Reshaping a nanobody against a DUF6957 protein

The surface this nanobody covers is a patchwork of helix, strand and loop, taking in both ends of the target's chain and a long stretch between them. The target is a DUF6957 domain-containing protein from Gammaproteobacteria.

Target sequence: MAGTKLEKFNDFLLTEGEVIDSTCDDEAASIALAQELCPGKPYCSVRQWVLVDLDISDDKKALLKNQGLQPILLYAHSVVTDSARRFAPGDWVRSTLLVNLKSDFLFETKNSVYILLGAGSRKTAEPTVVTSIF

Starting nanobody: QVQLQESGGGLVQPGGSLRLSCAASGSISSDNSMGWYRQTPGNQRELVATITSIGLIKYADSLKGRFTISRENAENTVYLQMNSLKPEDTAIYYCKYEELTGEYDYEIYWGQGTQVTVSS

Co-folded model of the target and the binder:
């Protein structure tokens, strides 16, 4: 099944999503804002990012909402800086679910804030495609 | 509850080769990624290579062509073949294991590291 999962993930990567123009190009200013708006959370700045809307049932979306979560993940091809040193520069990263998107470029999760540098995209995918990249 | 055992480090002359291994044991998820990172004193840990359970591979741009990552899924073991070694490759090499827990949560485990020294 690994080849079939790889093919589906490659299709996800190659599918054009909605392009999102850059709202943030200044990493230092963005880190300062992340620390102000999301105090106490480690930050991770990223480039070549994709917001992934999960294609799941309305019942599952409601369950997530009751937990303070949105059915959206972040996938990014390139980490720039990670304050918690969980990821190295150049690493790819997959977030947990979105709690709140602040200032259009601060992707806040339960335990982190991801700073979306430059332009990116937004796509819809089934959870099995996105979570299968392990 | 995942344990990582690195091996294969050591002292080697410039131009030489080493093969690093990292075996994961314990409660292993079928959906995981493994990789190699390295660190020199005073610097942050940097990516060397990662490989997912579905075969996606990423290398640090500066290391393309000299290092090859591979994995044996049946044994939950990842390898790093390091060729044409240079003194600047001297570092502690760490194995990383990352897995899904639940639908959308992750856990990350690090090995204790294995020293690679490239010197005349």
């Amino acid at each position: 099944m690994a080849g079939t999962k790889l093919e589906k993930f490659n299709d996800f990567l190659l599918t054009e999503g909605e392009v999102i123009d850059s709202t943030c190009d200044d990493e230092a200013a963005s880190i300062a804002l992340a620390q102000e708006l999301c105090p106490g959370k480690p930050y991770c700045s990223v480039r070549q990012w994709v917001l992934v809307d999960l294609d799941i049932s309305d019942d599952k979306k409601a369950l997530l909402k009751n937990q303070g979560l949105q059915p959206i993940l972040l996938y990014a091809h390139s980490v720039v800086t990670d304050s918690a040193r969980r990821f190295a520069p150049g690493d790819w990263v997959r977030s947990t679910l979105l709690v709140n998107l602040k200032s259009d470029f601060l992707f806040e999760t339960k335990n982190s804030v991801y700073i979306l540098l430059g332009a990116g995209s937004r796509k819809t995918a089934e959870p099995t495609v996105v979570t299968s990249i392990f | 509850q995942v344990q990582l055992q690195e091996s294969g480090g050591g002292l080697v002359q410039p131009g030489g080769s080493l093969r690093l291994s990292c075996a994961a044991s314990g409660s292993i998820s079928s959906d995981n990624s493994m990789g190699w990172y390295r660190q020199t004193p005073g610097n942050q840990r940097e990516l060397v290579a990662t490989i997912t359970s579905i075969g996606l591979i990423k290398y640090a741009d500066s290391l393309k062509g000299r290092f090859t990552i591979s994995r044996e899924n049946a044994e939950n073991t990842v390898y790093l073949q390091m060729n044409s070694l240079k003194p600047e490759d001297t570092a502690i090499y760490y194995c990383k294991y990352e897995e899904l827990t639940g639908e959308y949560d992750y856990e990350i485990y690090w090995g204790q590291g294995t020293q690679v020294t490239v010197s005349s």

All structures and effects on binding here are computed rather than measured. Numbering runs sequentially along each chain, not by an antibody scheme. Every swap is in the nanobody, and each mutant is compared with the working design, the best so far.

Problem: What is T101I/Y104F likely to do to binding?

Solution: Likely enhance it, and both CDR3 swaps enter the working design. Tyr104 rests on the target's Leu54 and Leu97. Phe104 also reaches Leu73 and Pro127, and its backbone hydrogen-bonds to Arg94. Shedding a hydroxyl plausibly suits this greasy patch. Position 101 makes no lasting contact either way, though this mutant cannot separate the swaps.

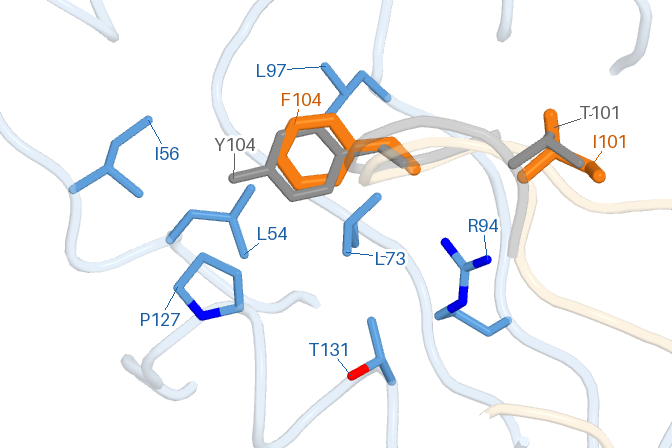
T101I/Y104F near the target's Leu54, Leu73, Leu97 and Pro127, with old side chains gray, new ones orange and target residues blue. Throughout, dashed lines are the polar contacts of just the one model drawn; the description keeps to bonds found in a majority of the models.

Problem: Does Y106L leave predicted binding better or worse?

Solution: Much worse. In CDR3, Tyr106 lies against the target's Phe87 and Phe134, whereas the leucine mutant finds no reliable placement. Leucine is hydrophobic too, but probably cannot replace a broad, flat ring among these aromatics.

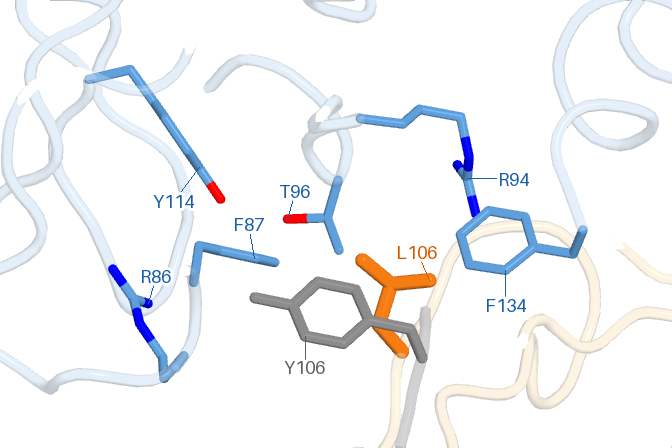
Y106L with the target's Phe87, Thr96, Tyr114 and Phe134.

Problem: Does I54L/L56Q compromise modelled binding?

Solution: Yes, severely, leaving no convincing complex. In CDR2, Ile54 meets the target's Lys5, Leu6 and Ser132, while Leu56 nestles against Leu6, Phe9 and Trp92. A polar glutamine seems ill suited to that oily cluster, but the altered branching at 54 could also matter.

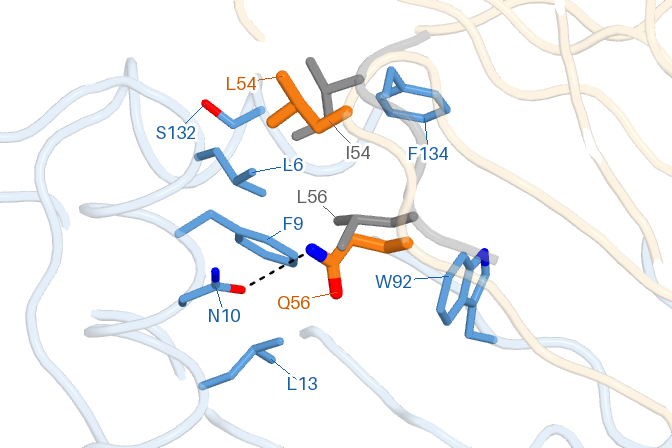
I54L/L56Q beside the target's Leu6, Phe9, Trp92 and Ser132.

Problem: Is E103D/I108V predicted to be a stronger binder?

Solution: No, far weaker, with an uncertain binding position. Glu103 forms a salt bridge with the target's Lys60, and Ile108 leans on Arg86. Both CDR3 swaps preserve the chemistry but remove a carbon, so lost reach at either site could be responsible.

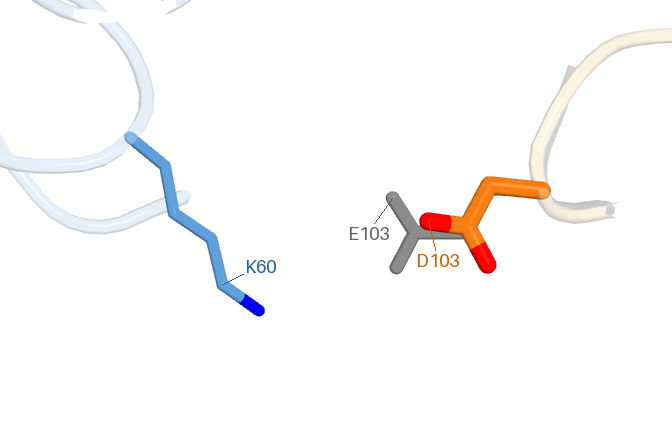
E103D and the target's Lys60.

Problem: True or false: T52V weakens predicted binding.

Solution: False; it barely shifts, so Thr52 stays. This CDR2 threonine touches the target's Ile133 and Phe134, while the similarly shaped valine touches Trp92 and Ile133. One hydrophobic neighbour replaces another, apparently an even trade.

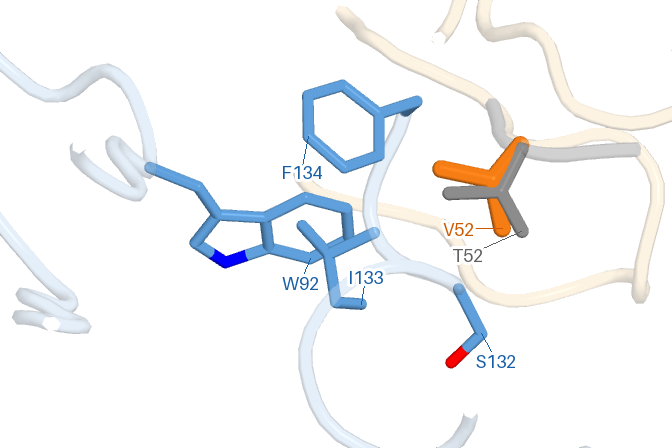
T52V among the target's Trp92, Ile133 and Phe134.

Problem: How is N32Y expected to affect binding?

Solution: Hardly at all, and it is set aside. Asparagine and tyrosine at this CDR1 position both merely graze the target's Phe134, so the larger ring seems to find nothing extra to hold.

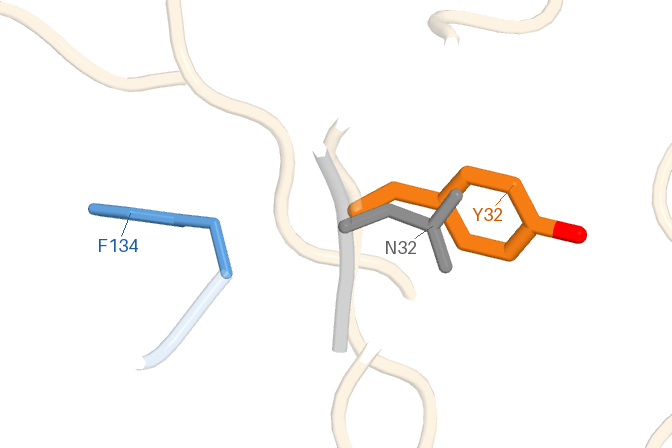
N32Y near the target's Phe134.

Problem: Should we expect better or worse binding from I57T/D105S?

Solution: Far worse, with no dependable docking. CDR2's Ile57 only brushes the target's Trp92, and CDR3's Asp105 only brushes Arg94 and Thr96. Such faint contacts don't explain the loss; perhaps one of these residues supports its loop's shape.

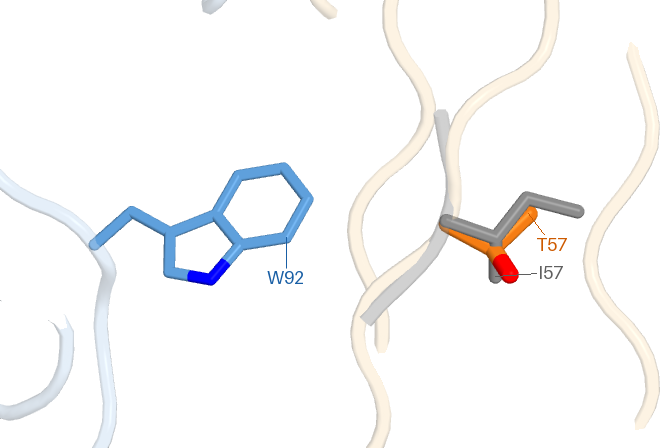
I57T by the target's Trp92, overlaid on the earlier design's pose.

Problem: Is S53F predicted to compromise binding?

Solution: Yes, badly. CDR2's Ser53 hydrogen-bonds to the backbone of Phe134, the target's last residue, and the mutant has no trustworthy fit. Phenylalanine cannot make that side-chain bond, and its bulk may well crowd the chain end.

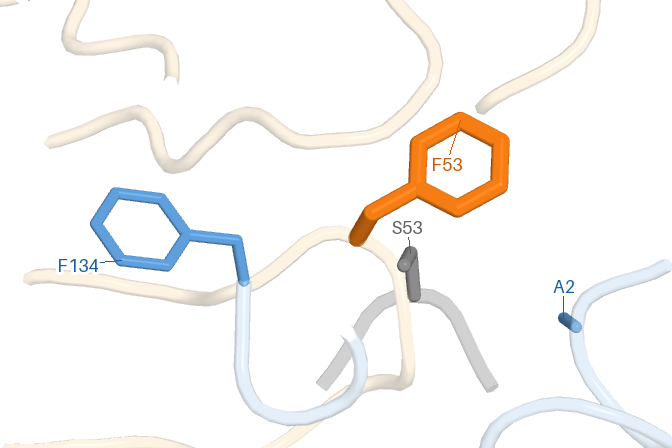
S53F with the target's Ala2 and Phe134.

Problem: Does L56F/I108V come out as a stronger binder in the prediction?

Solution: No, weaker, and its placement is unresolved. A ring at 56 may be too large for leucine's niche among the target's Leu6, Phe9 and Trp92. But valine at 108 may also fall short of the target's Arg86, and that swap has already appeared in a weaker mutant.

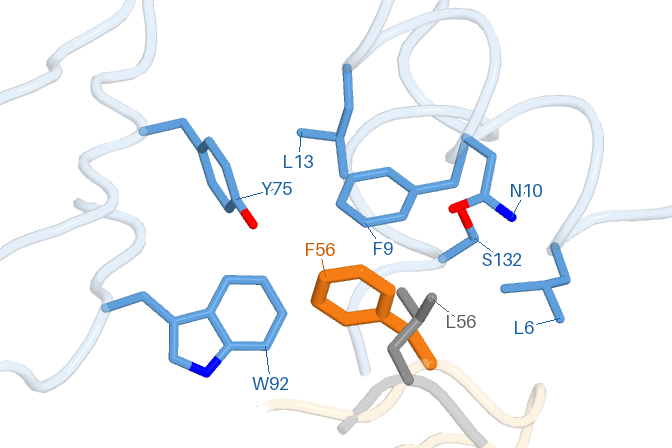
L56F facing the target's Leu6, Phe9 and Trp92.

Problem: True or false: S33T/L56R makes a weaker binder in the model.

Solution: True, much weaker, and no credible complex emerges. Arginine brings a charge to Leu56's hydrophobic niche, while threonine adds a methyl where CDR1's Ser33 sits against the target's Phe134. The charge looks the likelier cause, but neither swap is tested alone.

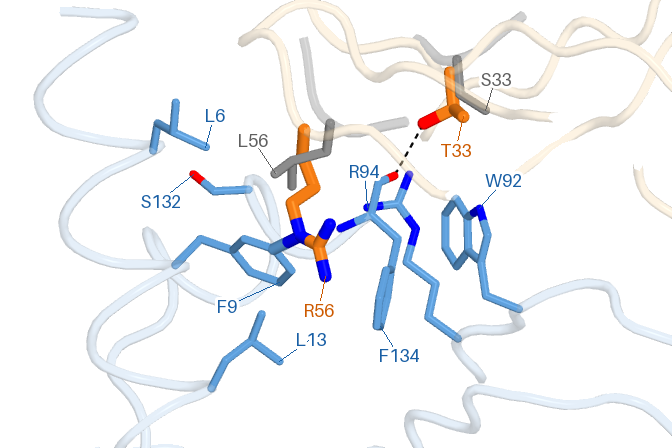
S33T/L56R with the target's Leu6, Phe9, Trp92 and Phe134.

Problem: What will D31S probably do to binding?

Solution: Probably strengthen it, and Ser31 joins the working design. CDR1 gives up Asp31's salt bridge to the target's Lys5 for a light touch on Phe134, while the nanobody's Leu56 gains contact with Ile133. Exposed salt bridges often contribute little, and a small neutral residue may let the loops settle closer.

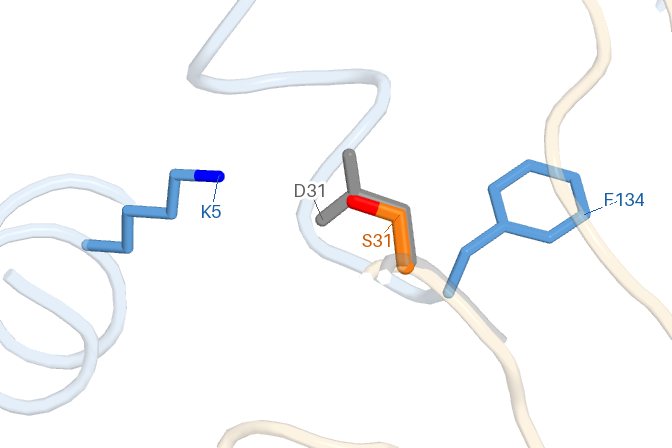
D31S with the target's Lys5 and Phe134.

Problem: Is modelled binding better or worse with E98N/L100W?

Solution: Considerably worse. In CDR3, Glu98 presses on the target's Phe134, which Asn98 scarcely reaches. Trp100 keeps leucine's contact with Phe134 but exchanges Thr131 for Arg94. The nanobody's Ser31 gains hydrogen bonds, yet Ser53 loses its own and Thr50 leaves the target's Trp92. Either swap could be unsettling the fit.

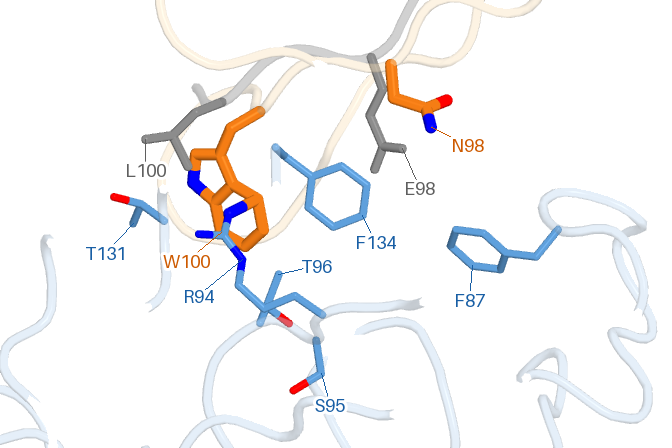
E98N/L100W near the target's Arg94, Thr131 and Phe134.

Problem: Would S33N/Y106E be expected to compromise binding?

Solution: Yes, heavily, and the mutant cannot be placed with confidence. Tyr106 now covers the target's Phe87, Thr96 and Phe134, a largely nonpolar bed that presumably suits a carboxylate poorly. Ser33 only skims the target's Ile133 and Phe134, though a larger asparagine could contribute to the loss.

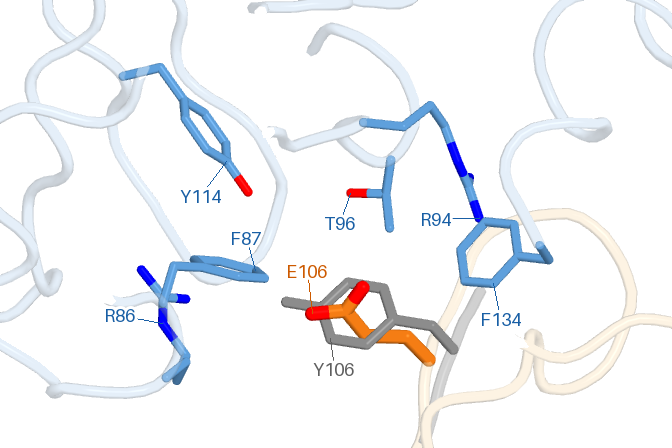
Y106E near the target's Phe87, Thr96 and Phe134, overlaid on the earlier design's pose.

Problem: Is the F104Y mutant a stronger binder as modelled?

Solution: No, weaker. Tyrosine retains the target's Leu54 and Leu97 but loses Leu73, Pro127 and the backbone bond to Arg94. Since Ile101 remains, this isolates the hydroxyl and supports crediting Phe104 for the earlier gain.

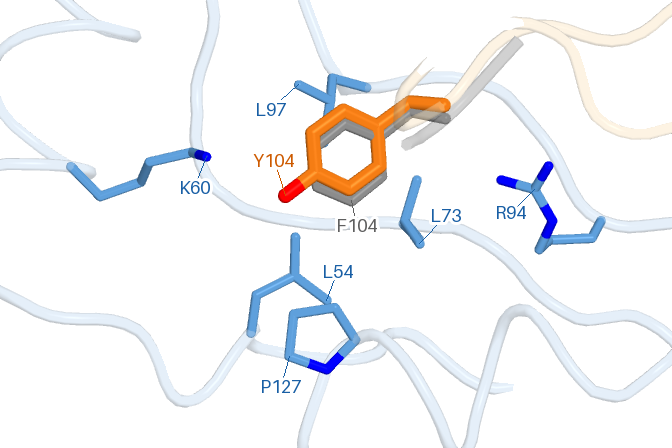
F104Y among the target's Leu54, Leu73, Leu97 and Pro127.

Problem: True or false: E98I lowers predicted affinity.

Solution: False, it raises it greatly, and Ile98 enters the working design. Glutamate contacts only the target's Phe134, while isoleucine engages Phe87 too, probably sparing the cost of burying a charge beside those rings. The nanobody's Ser31 now hydrogen-bonds to the backbone of the target's Thr131 and Ser132, and the Asp105 backbone to Arg94. Ser53's bond disappears, so it appears dispensable here.

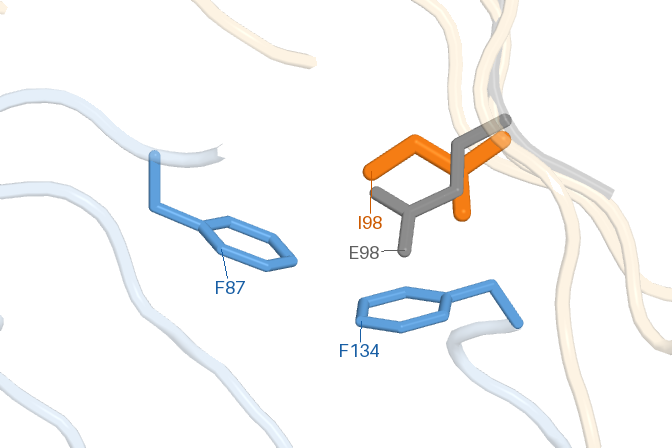
E98I with the target's Phe87 and Phe134.

Problem: What effect is E103S likely to have on binding?

Solution: Likely next to none, so Glu103 stays. Serine forfeits the salt bridge to the target's Lys60 and just brushes Thr131. The bridge seems to matter little, which shifts suspicion for the E103D/I108V loss toward Val108.

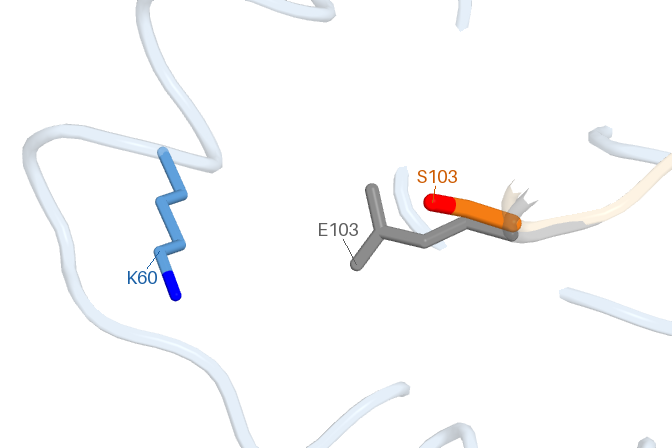
E103S and the target's Lys60.

Problem: Does F104E leave predicted binding better or worse than the working design's?

Solution: Worse. Glutamate abandons the target's leucine patch for a salt bridge with Lys110 and a backbone hydrogen bond to Asn111. The nanobody's Leu100 also loses hold of the target's Thr131 and Phe134. The new polar contacts apparently cannot repay the lost packing.

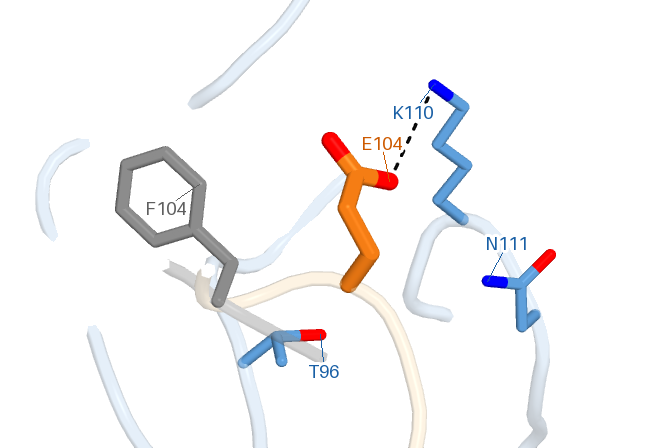
F104E near the target's Lys110 and Asn111, with the old binder laid onto the new pose.

The best design overall carries D31S/E98I/T101I/Y104F. It is predicted to bind far better than the starting nanobody, through a confidently modelled interface.

Final sequence: QVQLQESGGGLVQPGGSLRLSCAASGSISSSNSMGWYRQTPGNQRELVATITSIGLIKYADSLKGRFTISRENAENTVYLQMNSLKPEDTAIYYCKYIELIGEFDYEIYWGQGTQVTVSS

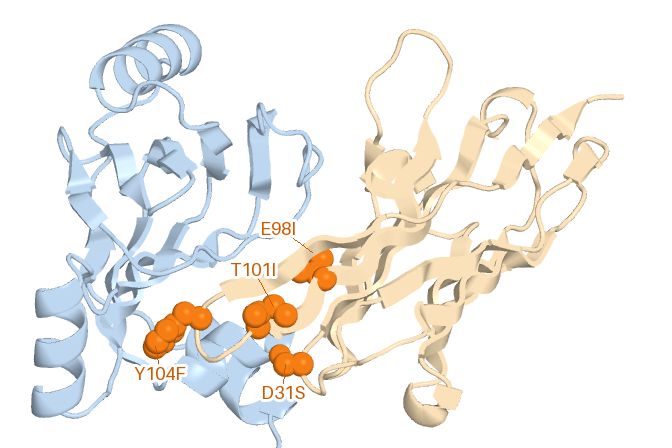
The whole final complex, with the target pale blue, the nanobody pale orange and side chains that differ from the start as orange spheres.

For this target, the predictions favor well-fitted hydrophobic side chains. In CDR3, that means isoleucine at 98 and tyrosine at 106 against the target's Phe87 and Phe134, and phenylalanine at 104 against Leu54, Leu73, Leu97 and Pro127. In CDR2, Ile54 and Leu56 cover the target's Leu6 and Phe9, with Leu56 also on Trp92. They look worth keeping, as do the nanobody's Leu100 and Ile108, though all four were changed only in pairs.

Among polar positions, the predictions favor small serines at 31 and 53, near the target's chain end. The nanobody's Tyr37 and Lys96 hold the target's Asp91, and Lys58 bonds to the target's backbone, but these are untested. Positions 32, 52 and 103 tolerate the swaps tried. The predictions argue against charge at 98 or 104, a hydroxyl on the ring at 104, losing the ring at 106, bulk at 53, and keeping a salt bridge at the expense of close packing.